The target is a glycerol dehydratase reactivase beta/small subunit family protein from Clostridium.

Target sequence: MIGNSVEIPCIFVCLNNTKEPLLREILAGIEEEGIPYKLKNIEFSDETMQRCIHSEAQNSKIGIAIGIMNSRIILQYSKLKEENPLINLKLNLYEKEKARIVGCNAARLYKIMPFKDIELVDVDVIEKVRASVISALDKLNIKIS

Starting minibinder: NIELNEETMARIAVIIAKKILKELFPEDEEDEDEEDEEYQRILANLRDSLVKIAIRIFRKLLN

Computed backbone of the complex, before any changes:
């Protein structure tokens, strides 16, 4: 019992010591799916956010971290490359449902459930898929407009 | 010219998803991760998401 404070596997939700209006929606999404989370205040900037959130995912026992700063939201899984976060998008303040879906998807990643709204996946990943689709069509001699 | 049916599109989408999934992860992590059932389930979930994205892109480009 002593020294046996078992760390509960949880999603790290990381803030840069600022108030984030969309934070409440992210947390509601995680809570809706029933996975524990831990709020962390860590220092990062626009330039270091992606690296820092990847590092936080690696510190999480379940390997999942969310970062939010100025309505930019990153969702990362520890075994992905730092440059390939699962979600990396900037929301405006009225896009509350999208912020909630990010929280839901963080929990669903752990629960191994289908993601909601797959169009929120990071644009760099989408472009990699797009390039591969175009290459496949070219190899099949299928004309695209 | 080859016409692309739905079955062939789905097969190619799976191939693309597997290829892209490997590109998203570091190059040399295969040994211990293959035995981690939770990790393998997460990979399958990500792969399925990539398949859906690929199929959507196929349909947009062919339309």
């Amino acid at each position: 019992m002593i020294g046996n404070s078992v760390e509960i596997p949880c999603i790290f939700v990381c803030l840069n010591n600022t108030k984030e209006p969309l934070l409440r929606e992210i947390l509601a999404g995680i809570e809706e799916e029933g996975i524990p989370y831990k709020l962390k205040n860590i220092e990062f900037s626009d330039e270091t956010m992606q690296r820092c959130i990847h590092s936080e995912a690696q510190n999480s026992k379940i390997g999942i971290a969310i970062g939010i700063m100025n309505s930019r939201i990153i969702l990362q899984y520890s075994k992905l490359k730092e440059e390939n976060p699962l979600i990396n998008l900037k929301l405006n303040l009225y896009e509350k449902e999208k912020a909630r879906i990010v929280g839901c998807n963080a929990a669903r990643l752990y629960k191994i459930m289908p993601f909601k709204d797959i169009e929120l996946v990071d644009v760099d990943v989408i472009e990699k898929v797009r390039a591969s689709v175009i290459s496949a069509l070219d190899k099949l001699n299928i004309k695209i407009s | 010219n080859i016409e692309l049916n739905e079955e062939t599109m789905a097969r190619i989408a799976v191939i693309i998803a597997k290829k892209i999934l490997k590109e998203l992860f570091p190059e040399d992590e295969e040994d211990e991760d293959e035995e981690d059932e939770e990790y393998q389930r997460i990979l399958a979930n990500l792969r399925d998401s990539l398949v859906k994205i690929a199929i959507r892109i196929f349909r947009k480009l062919l339309n």

Every structure and binding outcome here is computed, and none has been measured.

The first variant carries E23A, D36N and I57V. In the starting binder, the Glu23 backbone hydrogen-bonds to target Lys81, Asp36 grazes target Lys79, and Ile57 in helix 3 rests against target Val129, Arg130 and Val133. Together the substitutions make predicted binding worse, so the starting design remains the parent. Ala23 keeps the backbone bond, Asn36 makes no lasting contact, and Val57 no longer reaches target Val129. That lost packing may contribute, but its effect can't be separated from the others.

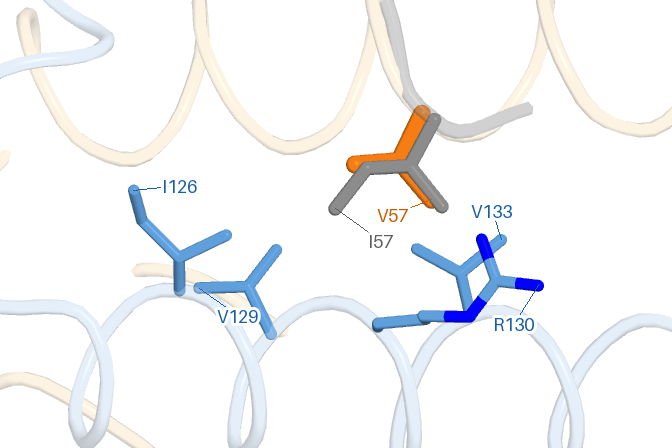
I57V beside target Val129, Arg130 and Val133, with the old side chain in gray, the new one in orange and target residues in blue. Dashes in these pictures mark polar contacts in a single prediction; the text goes by what most predictions agree on, which may be fewer bonds.

Next come I16M, L24V and F58L. Binder Ile16 lies against target Ser132 and Val133, and binder Phe58 against target Val133 and Leu137. Leu24, in the binder's helix 1, nestles among target Leu80, Asn84, Val125 and Lys128 and bonds backbone to backbone with Lys81. With these substitutions in place, the binder is predicted to bind far worse. It can't be placed reliably on the target, so there are no contacts to interpret. Reshaping three hydrophobic contacts at once may spoil the fit.

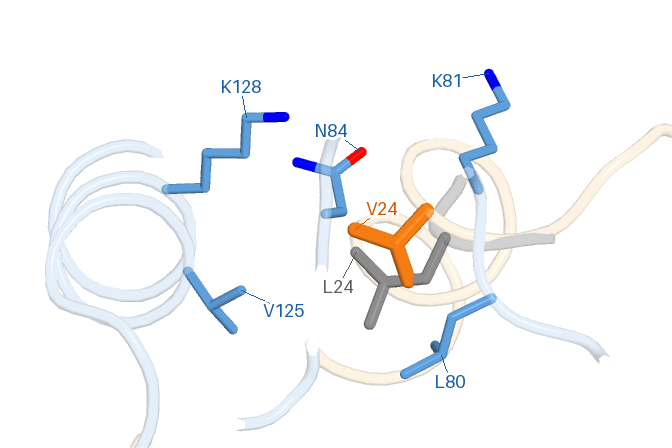
L24V with target Leu80, Lys81, Asn84, Val125 and Lys128.

Another variant combines I2F, L24Q and N45A. Besides changing Leu24, it replaces Ile2, which brushes target Ile142, and Asn45, which touches target Ile112 and hydrogen-bonds to the Met113 backbone. This form is modelled to grip far less tightly. Phe2 and Ala45 hold no steady contact. Gln24 touches target Val125 and makes a backbone bond with Asn84, but binder positions 23 and 24 both lose their bonds to target Lys81. A polar amide in the leucine's place plausibly shifts the binder along this target loop.

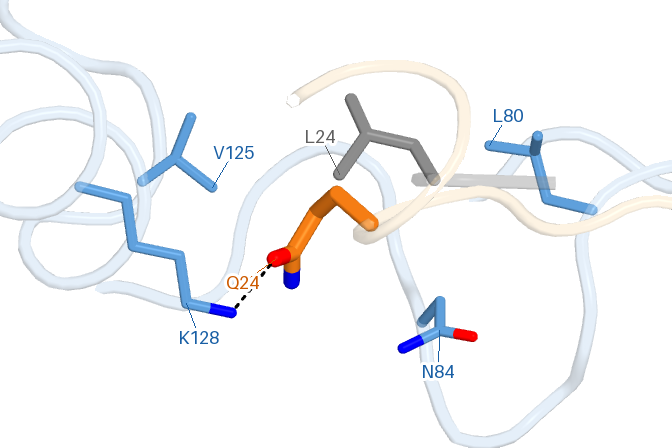
L24Q among target Leu80, Asn84, Val125 and Lys128.

I20T, I57L and F58V all face one target helix, where the original side chains cover Lys128, Val129, Arg130, Val133 and Leu137. Predicted affinity declines sharply. Each new residue gives something up: Thr20 loses target Lys128, Leu57 loses target Val133, and Val58 loses target Leu137. Binder Ile12 picks up target Leu140, but that apparently can't offset thinner coverage of the helix.

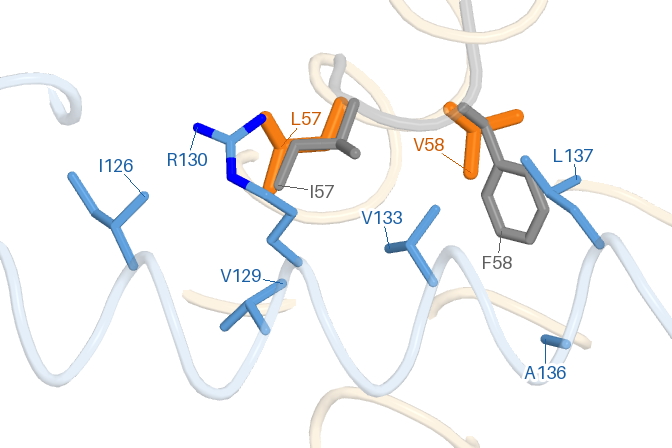
I57L and F58V facing target Val129, Arg130, Val133 and Leu137.

L24Q appears again, now with K52I and A54S. In the parent, Leu24 sits by the target's Lys81 loop, Lys52 leans on target Ile118, and Ala54 just reaches target Val129 and Val133. The set leaves a much weaker predicted binder. Ile52 loses its contact, Ser54 sits much as alanine did, and the backbone bonds to target Lys81 again give way to one with Asn84. Seeing the same rearrangement with different companions makes L24Q the main suspect.

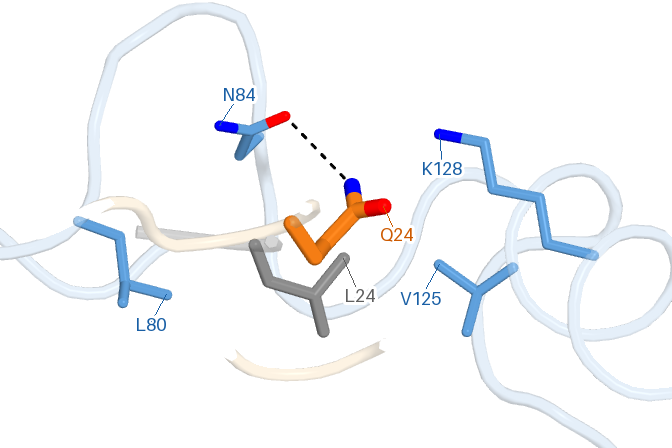
L24Q with target Leu80, Asn84, Val125 and Lys128.

F25L, I57V and F58M change the binder's loop residue Phe25, which covers target Tyr77, Lys79 and Leu80, and the helix 3 pair around target Val133. The prediction is no gain, no loss, and the parent stays. Leu25 retains only target Leu80, Val57 again misses target Val129, and Met58 keeps both of phenylalanine's partners. Neither aromatic ring seems essential, and valine at 57 is tolerable in this company.

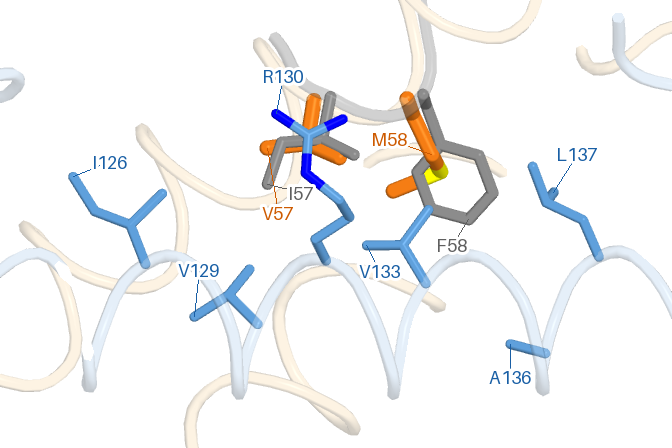
I57V and F58M near target Val129, Arg130, Val133 and Leu137.

Now take I16V, F25T and N45L. The old residues contact, respectively, target Ser132 and Val133, the target's Tyr77 to Leu80 stretch, and target Ile112 and Met113. These substitutions make predicted binding better, and the variant becomes the parent. Val16 keeps its partners, while Thr25 only skims the target loop. Leu45 trades a hydrogen bond for packing against target Leu109, Ile112, Met113 and Phe115. That nonpolar patch should suit leucine better than asparagine, which is the likeliest explanation, though no variant isolates it.

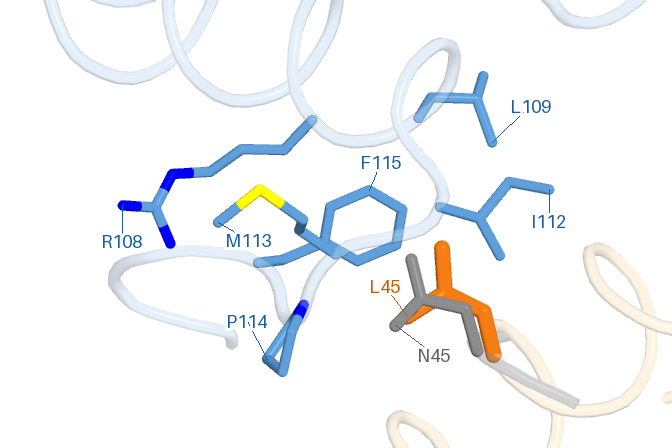
N45L with target Leu109, Ile112, Met113 and Phe115.

On this parent come E23Q, L24H and A54M. Glu23 and Leu24 both bond to target Lys81 through their backbones, Leu24 also meets target Asn84 and Val125, and Ala54 lightly touches the target helix. With the three in place, the binder is expected to bind far worse. Both backbone bonds survive, but His24 loses target Val125. Met54 presses on target Val129 and Val133, while binder Ile53 loses target Val129. Histidine may be too polar, methionine may wedge the helices apart, or both.

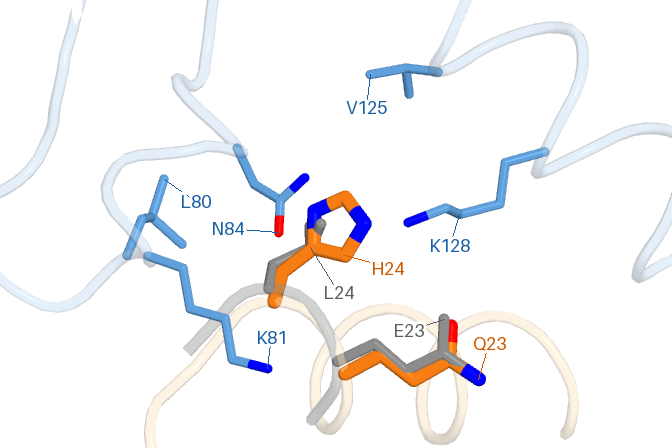
L24H and E23Q beside target Leu80, Lys81, Asn84 and Val125.

The next set is L4Q, L24I and E38D. Binder Leu4 rests on target Ile142, Leu24 sits as before, and Glu38 grazes target Ile112. This form is predicted to grip about as tightly and isn't carried forward. Gln4 lets go, and Asp38 settles against target Ile112. Ile24 keeps the bond to target Lys81 and touches Leu80 and Asn84, though not Val125. An aliphatic side chain of leucine's size therefore seems to matter more than that particular contact.

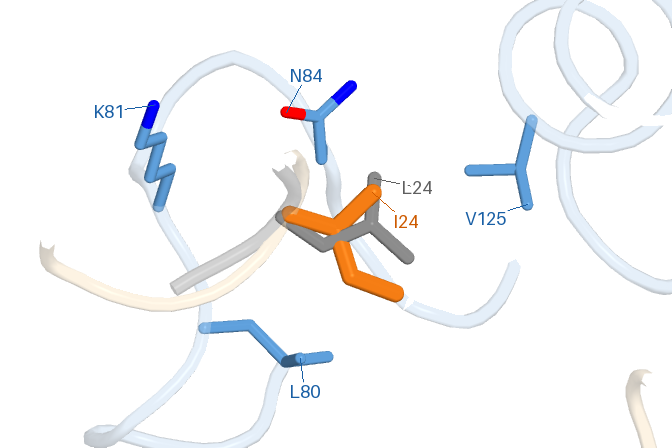
L24I among target Leu80, Lys81, Asn84 and Val125.

I12F, Y39K and R41M follow. Ile12 brushes target Ala136 and Leu140, Tyr39 lies on target Tyr77 and Lys79, and Arg41 on target Ile112. Computed affinity holds about steady, so the parent is unchanged. Phe12 engages target Leu140, Lys39 keeps only target Lys79, and Met41 retains target Ile112. Small gains and losses may cancel, or these positions may simply be permissive.

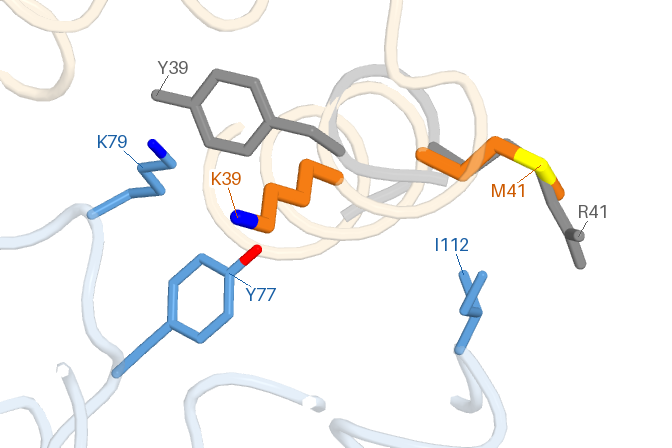
Y39K and R41M with target Tyr77, Lys79 and Ile112.

N1H, T25V and K52Q replace a terminal residue with no steady partner, a threonine skimming target Lys79 to Lys81, and the lysine on target Ile118. They leave an about equally good predicted binder and aren't adopted. His1 just reaches target Lys143, while Val25 and Gln52 repeat their predecessors' contacts. The positive charge at binder position 52 looks dispensable.

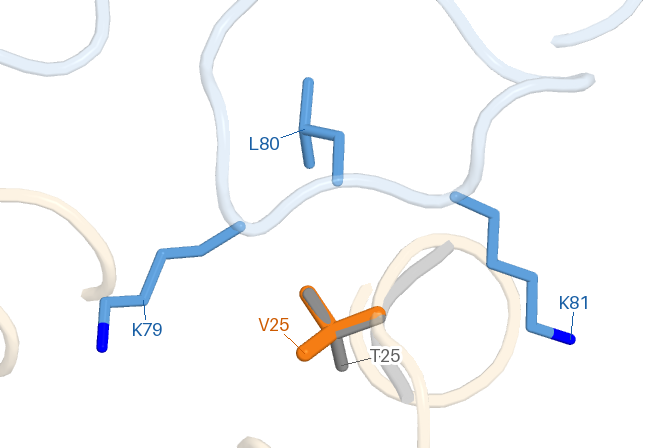
T25V beside target Lys79, Leu80 and Lys81.

Then there are E6P, I20V and S49T. Glu6 has no lasting target contact, Ile20 meets target Lys128 and Val129, and Ser49 meets target Phe115. This variant is a keeper: it is predicted to bind better and becomes the parent. Pro6 stays off the interface, Val20 keeps both partners, and Thr49 adds target Ile118. Binder Leu24 and Ile53 also gain target Lys128 and Ile126, respectively. Threonine's extra methyl and the smaller valine may let the helices seat more snugly, although an indirect effect of proline is also possible.

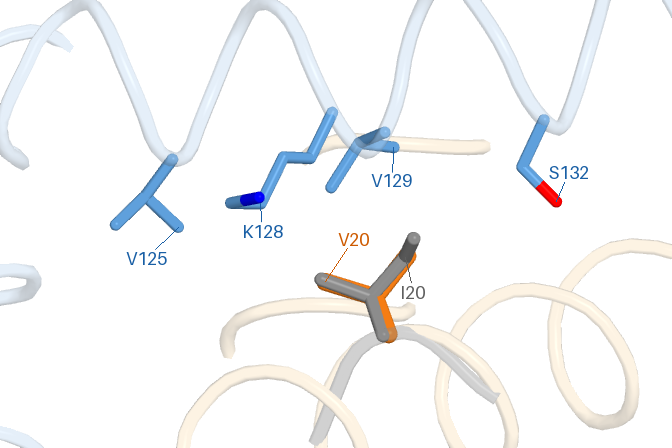
I20V with target Val125, Lys128, Val129 and Ser132.

I12V, P26A and K52H are tried on that design. Ile12 lightly touches target Ala136 and Leu140, Pro26 grazes target Lys79 and Lys81, and Lys52 leans on target Ile118. The substitutions make little difference to predicted binding, and the parent stays. Val12 remains marginal, Ala26 bonds backbone to backbone with target Lys79, and His52 eases away from target Ile118. Replacing proline frees a backbone NH, but an added hydrogen bond need not bring a net gain.

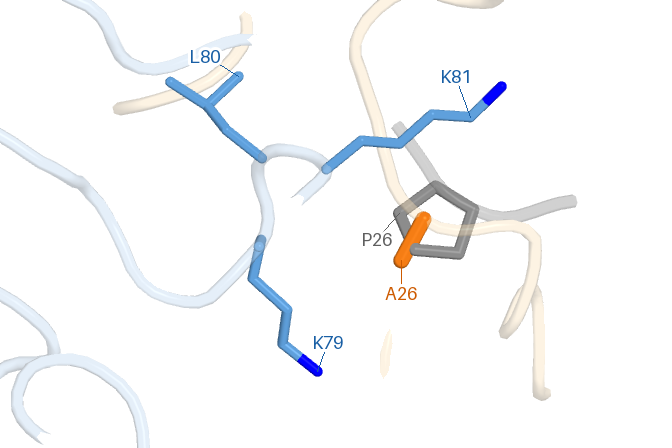
P26A beside target Lys79, Leu80 and Lys81.

I2A, P26S and Y39E alter two glancing contacts, with target Ile142 and the Lys79 loop, plus the tyrosine lying on target Tyr77 and Lys79. With them in place, the binder is expected to bind about the same, so they are left behind. Ala2 and Ser26 remain peripheral. Glu39 loses target Tyr77 but forms a salt bridge with Lys79, perhaps an even trade given how well water competes for charged groups.

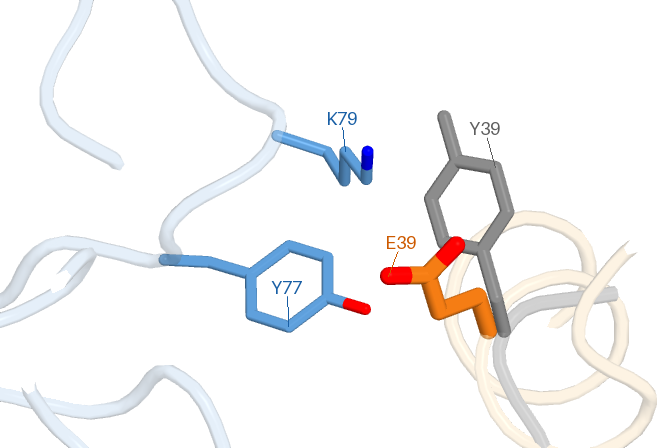
Y39E with target Tyr77 and Lys79.

Next are V20Q, E29W and A54T. Val20 sits on target Lys128 and Val129, Glu29 in helix 2 has no steady partner, and Ala54 skims target Val129 and Val133. This form is modelled to grip far less tightly. Gln20 adds a hydrogen bond to target Ser132, Trp29 finds no partner, and Thr54 presses on target Val129. Meanwhile, binder Val16, Leu24 and Ile53 lose target Val133, Lys128 and Val129, respectively. Larger, more polar residues at 20 and 54 probably disturb their neighbors' packing.

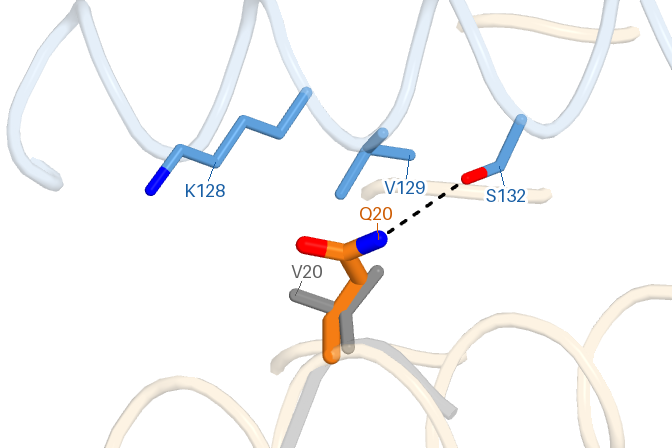
V20Q facing target Lys128, Val129 and Ser132.

E23Q, E29A and K52R change the glutamate whose backbone bonds to target Lys81, the noncontacting Glu29, and the lysine on target Ile118. Predicted affinity holds roughly steady, and the parent is retained. Gln23 preserves the bond, as one would expect of a backbone interaction, and Ala29 stays clear. Arg52 keeps target Ile118 and adds a hydrogen bond to the Phe115 backbone, with no evident benefit.

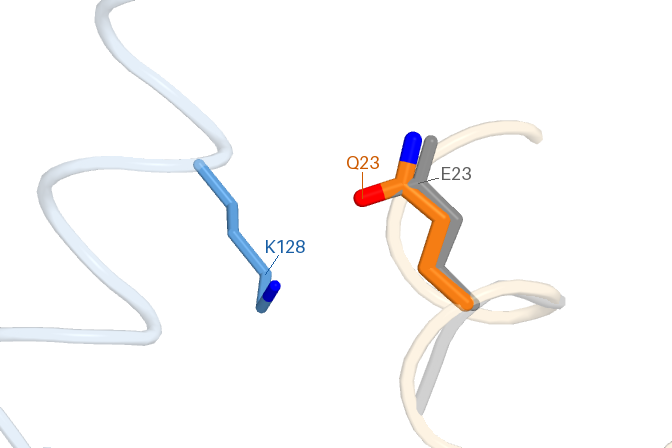
E23Q with target Lys128.

Another variant has L24I, L50F and R56K. Leu24 bonds to target Lys81 and touches Asn84, Val125 and Lys128, Leu50 brushes target Val125 and Val129, and Arg56 forms a salt bridge with target Glu119. The result is an about equally good predicted binder, which isn't carried forward. Ile24 again keeps the backbone bond and swaps target Val125 for Leu80. Phe50 meets target Val125, and Lys56 holds the salt bridge while touching target Ile118. Each site keeps its basic chemistry, which likely explains the tolerance.

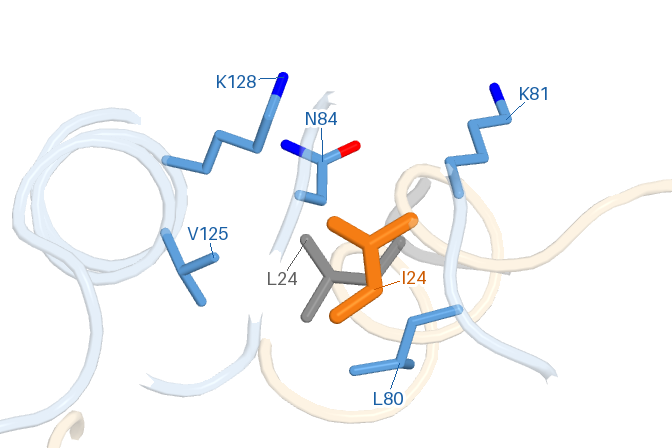
L24I among target Leu80, Lys81, Asn84, Val125 and Lys128.

E38K, L46A and I57K all lie in the binder's helix 3. Glu38 grazes target Ile112, Leu46 rests on target Phe115, and Ile57 covers target Val129, Arg130 and Val133. This variant is one to drop, with far worse predicted binding. No dependable bound arrangement emerges, so contacts can't explain it. Plausibly, Lys57 forces a charge against the target's valines and arginine, while Ala46 leaves a hydrophobic gap.

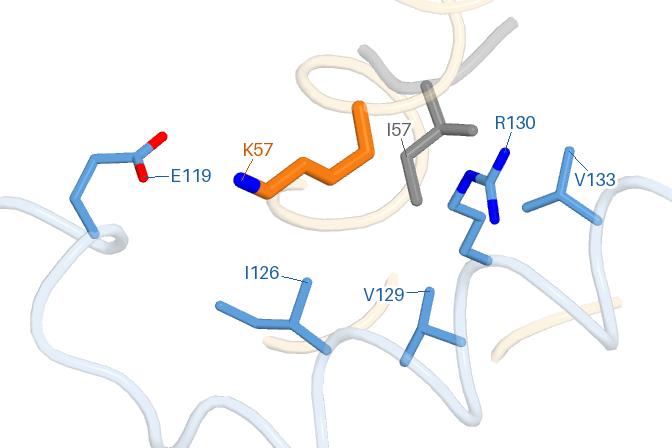
I57K with target Ile126, Val129, Arg130 and Val133.

The best design overall carries E6P, I16V, I20V, F25T, N45L and S49T. It is predicted to bind better than the starting design, and its interface is modelled with confidence.

Final sequence: NIELNPETMARIAVIVAKKVLKELTPEDEEDEDEEDEEYQRILALLRDTLVKIAIRIFRKLLN

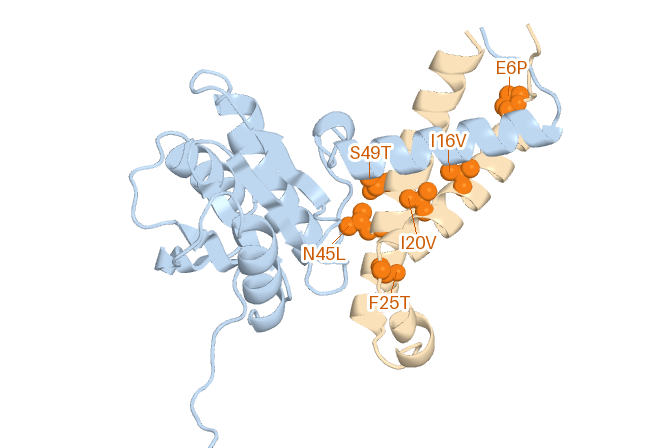
The final complex, with the target in pale blue, the binder in pale orange and side chains that differ from the start as orange spheres.

The predictions favor close hydrophobic coverage of two target surfaces. Along the target helix from Val125 to Leu137, that means modest aliphatic residues at binder positions 16 and 20, isoleucine at 53 and 57, and a large nonpolar residue such as phenylalanine or methionine at 58. Over the target patch from Leu109 to Ile118, they favor leucine at binder positions 45 and 46 and threonine at 49. At the target's Lys81 loop, leucine or isoleucine at binder position 24 preserves the backbone bonds, and either arginine or lysine at 56 pairs with target Glu119.

Because the substitutions come in groups, the warnings are inferences too. The predictions disfavor polar residues at binder positions 20 and 24, lysine at 57, anything larger than alanine at 54, and cutting 46 or 58 down to a small side chain. Binder positions 12, 25, 26, 39, 41 and 52 appear more forgiving, and extra hydrogen bonds or salt bridges at 26, 39 and 52 bring no clear predicted gain. The better bet is a well-fitted nonpolar side chain that leaves its neighbors' contacts intact.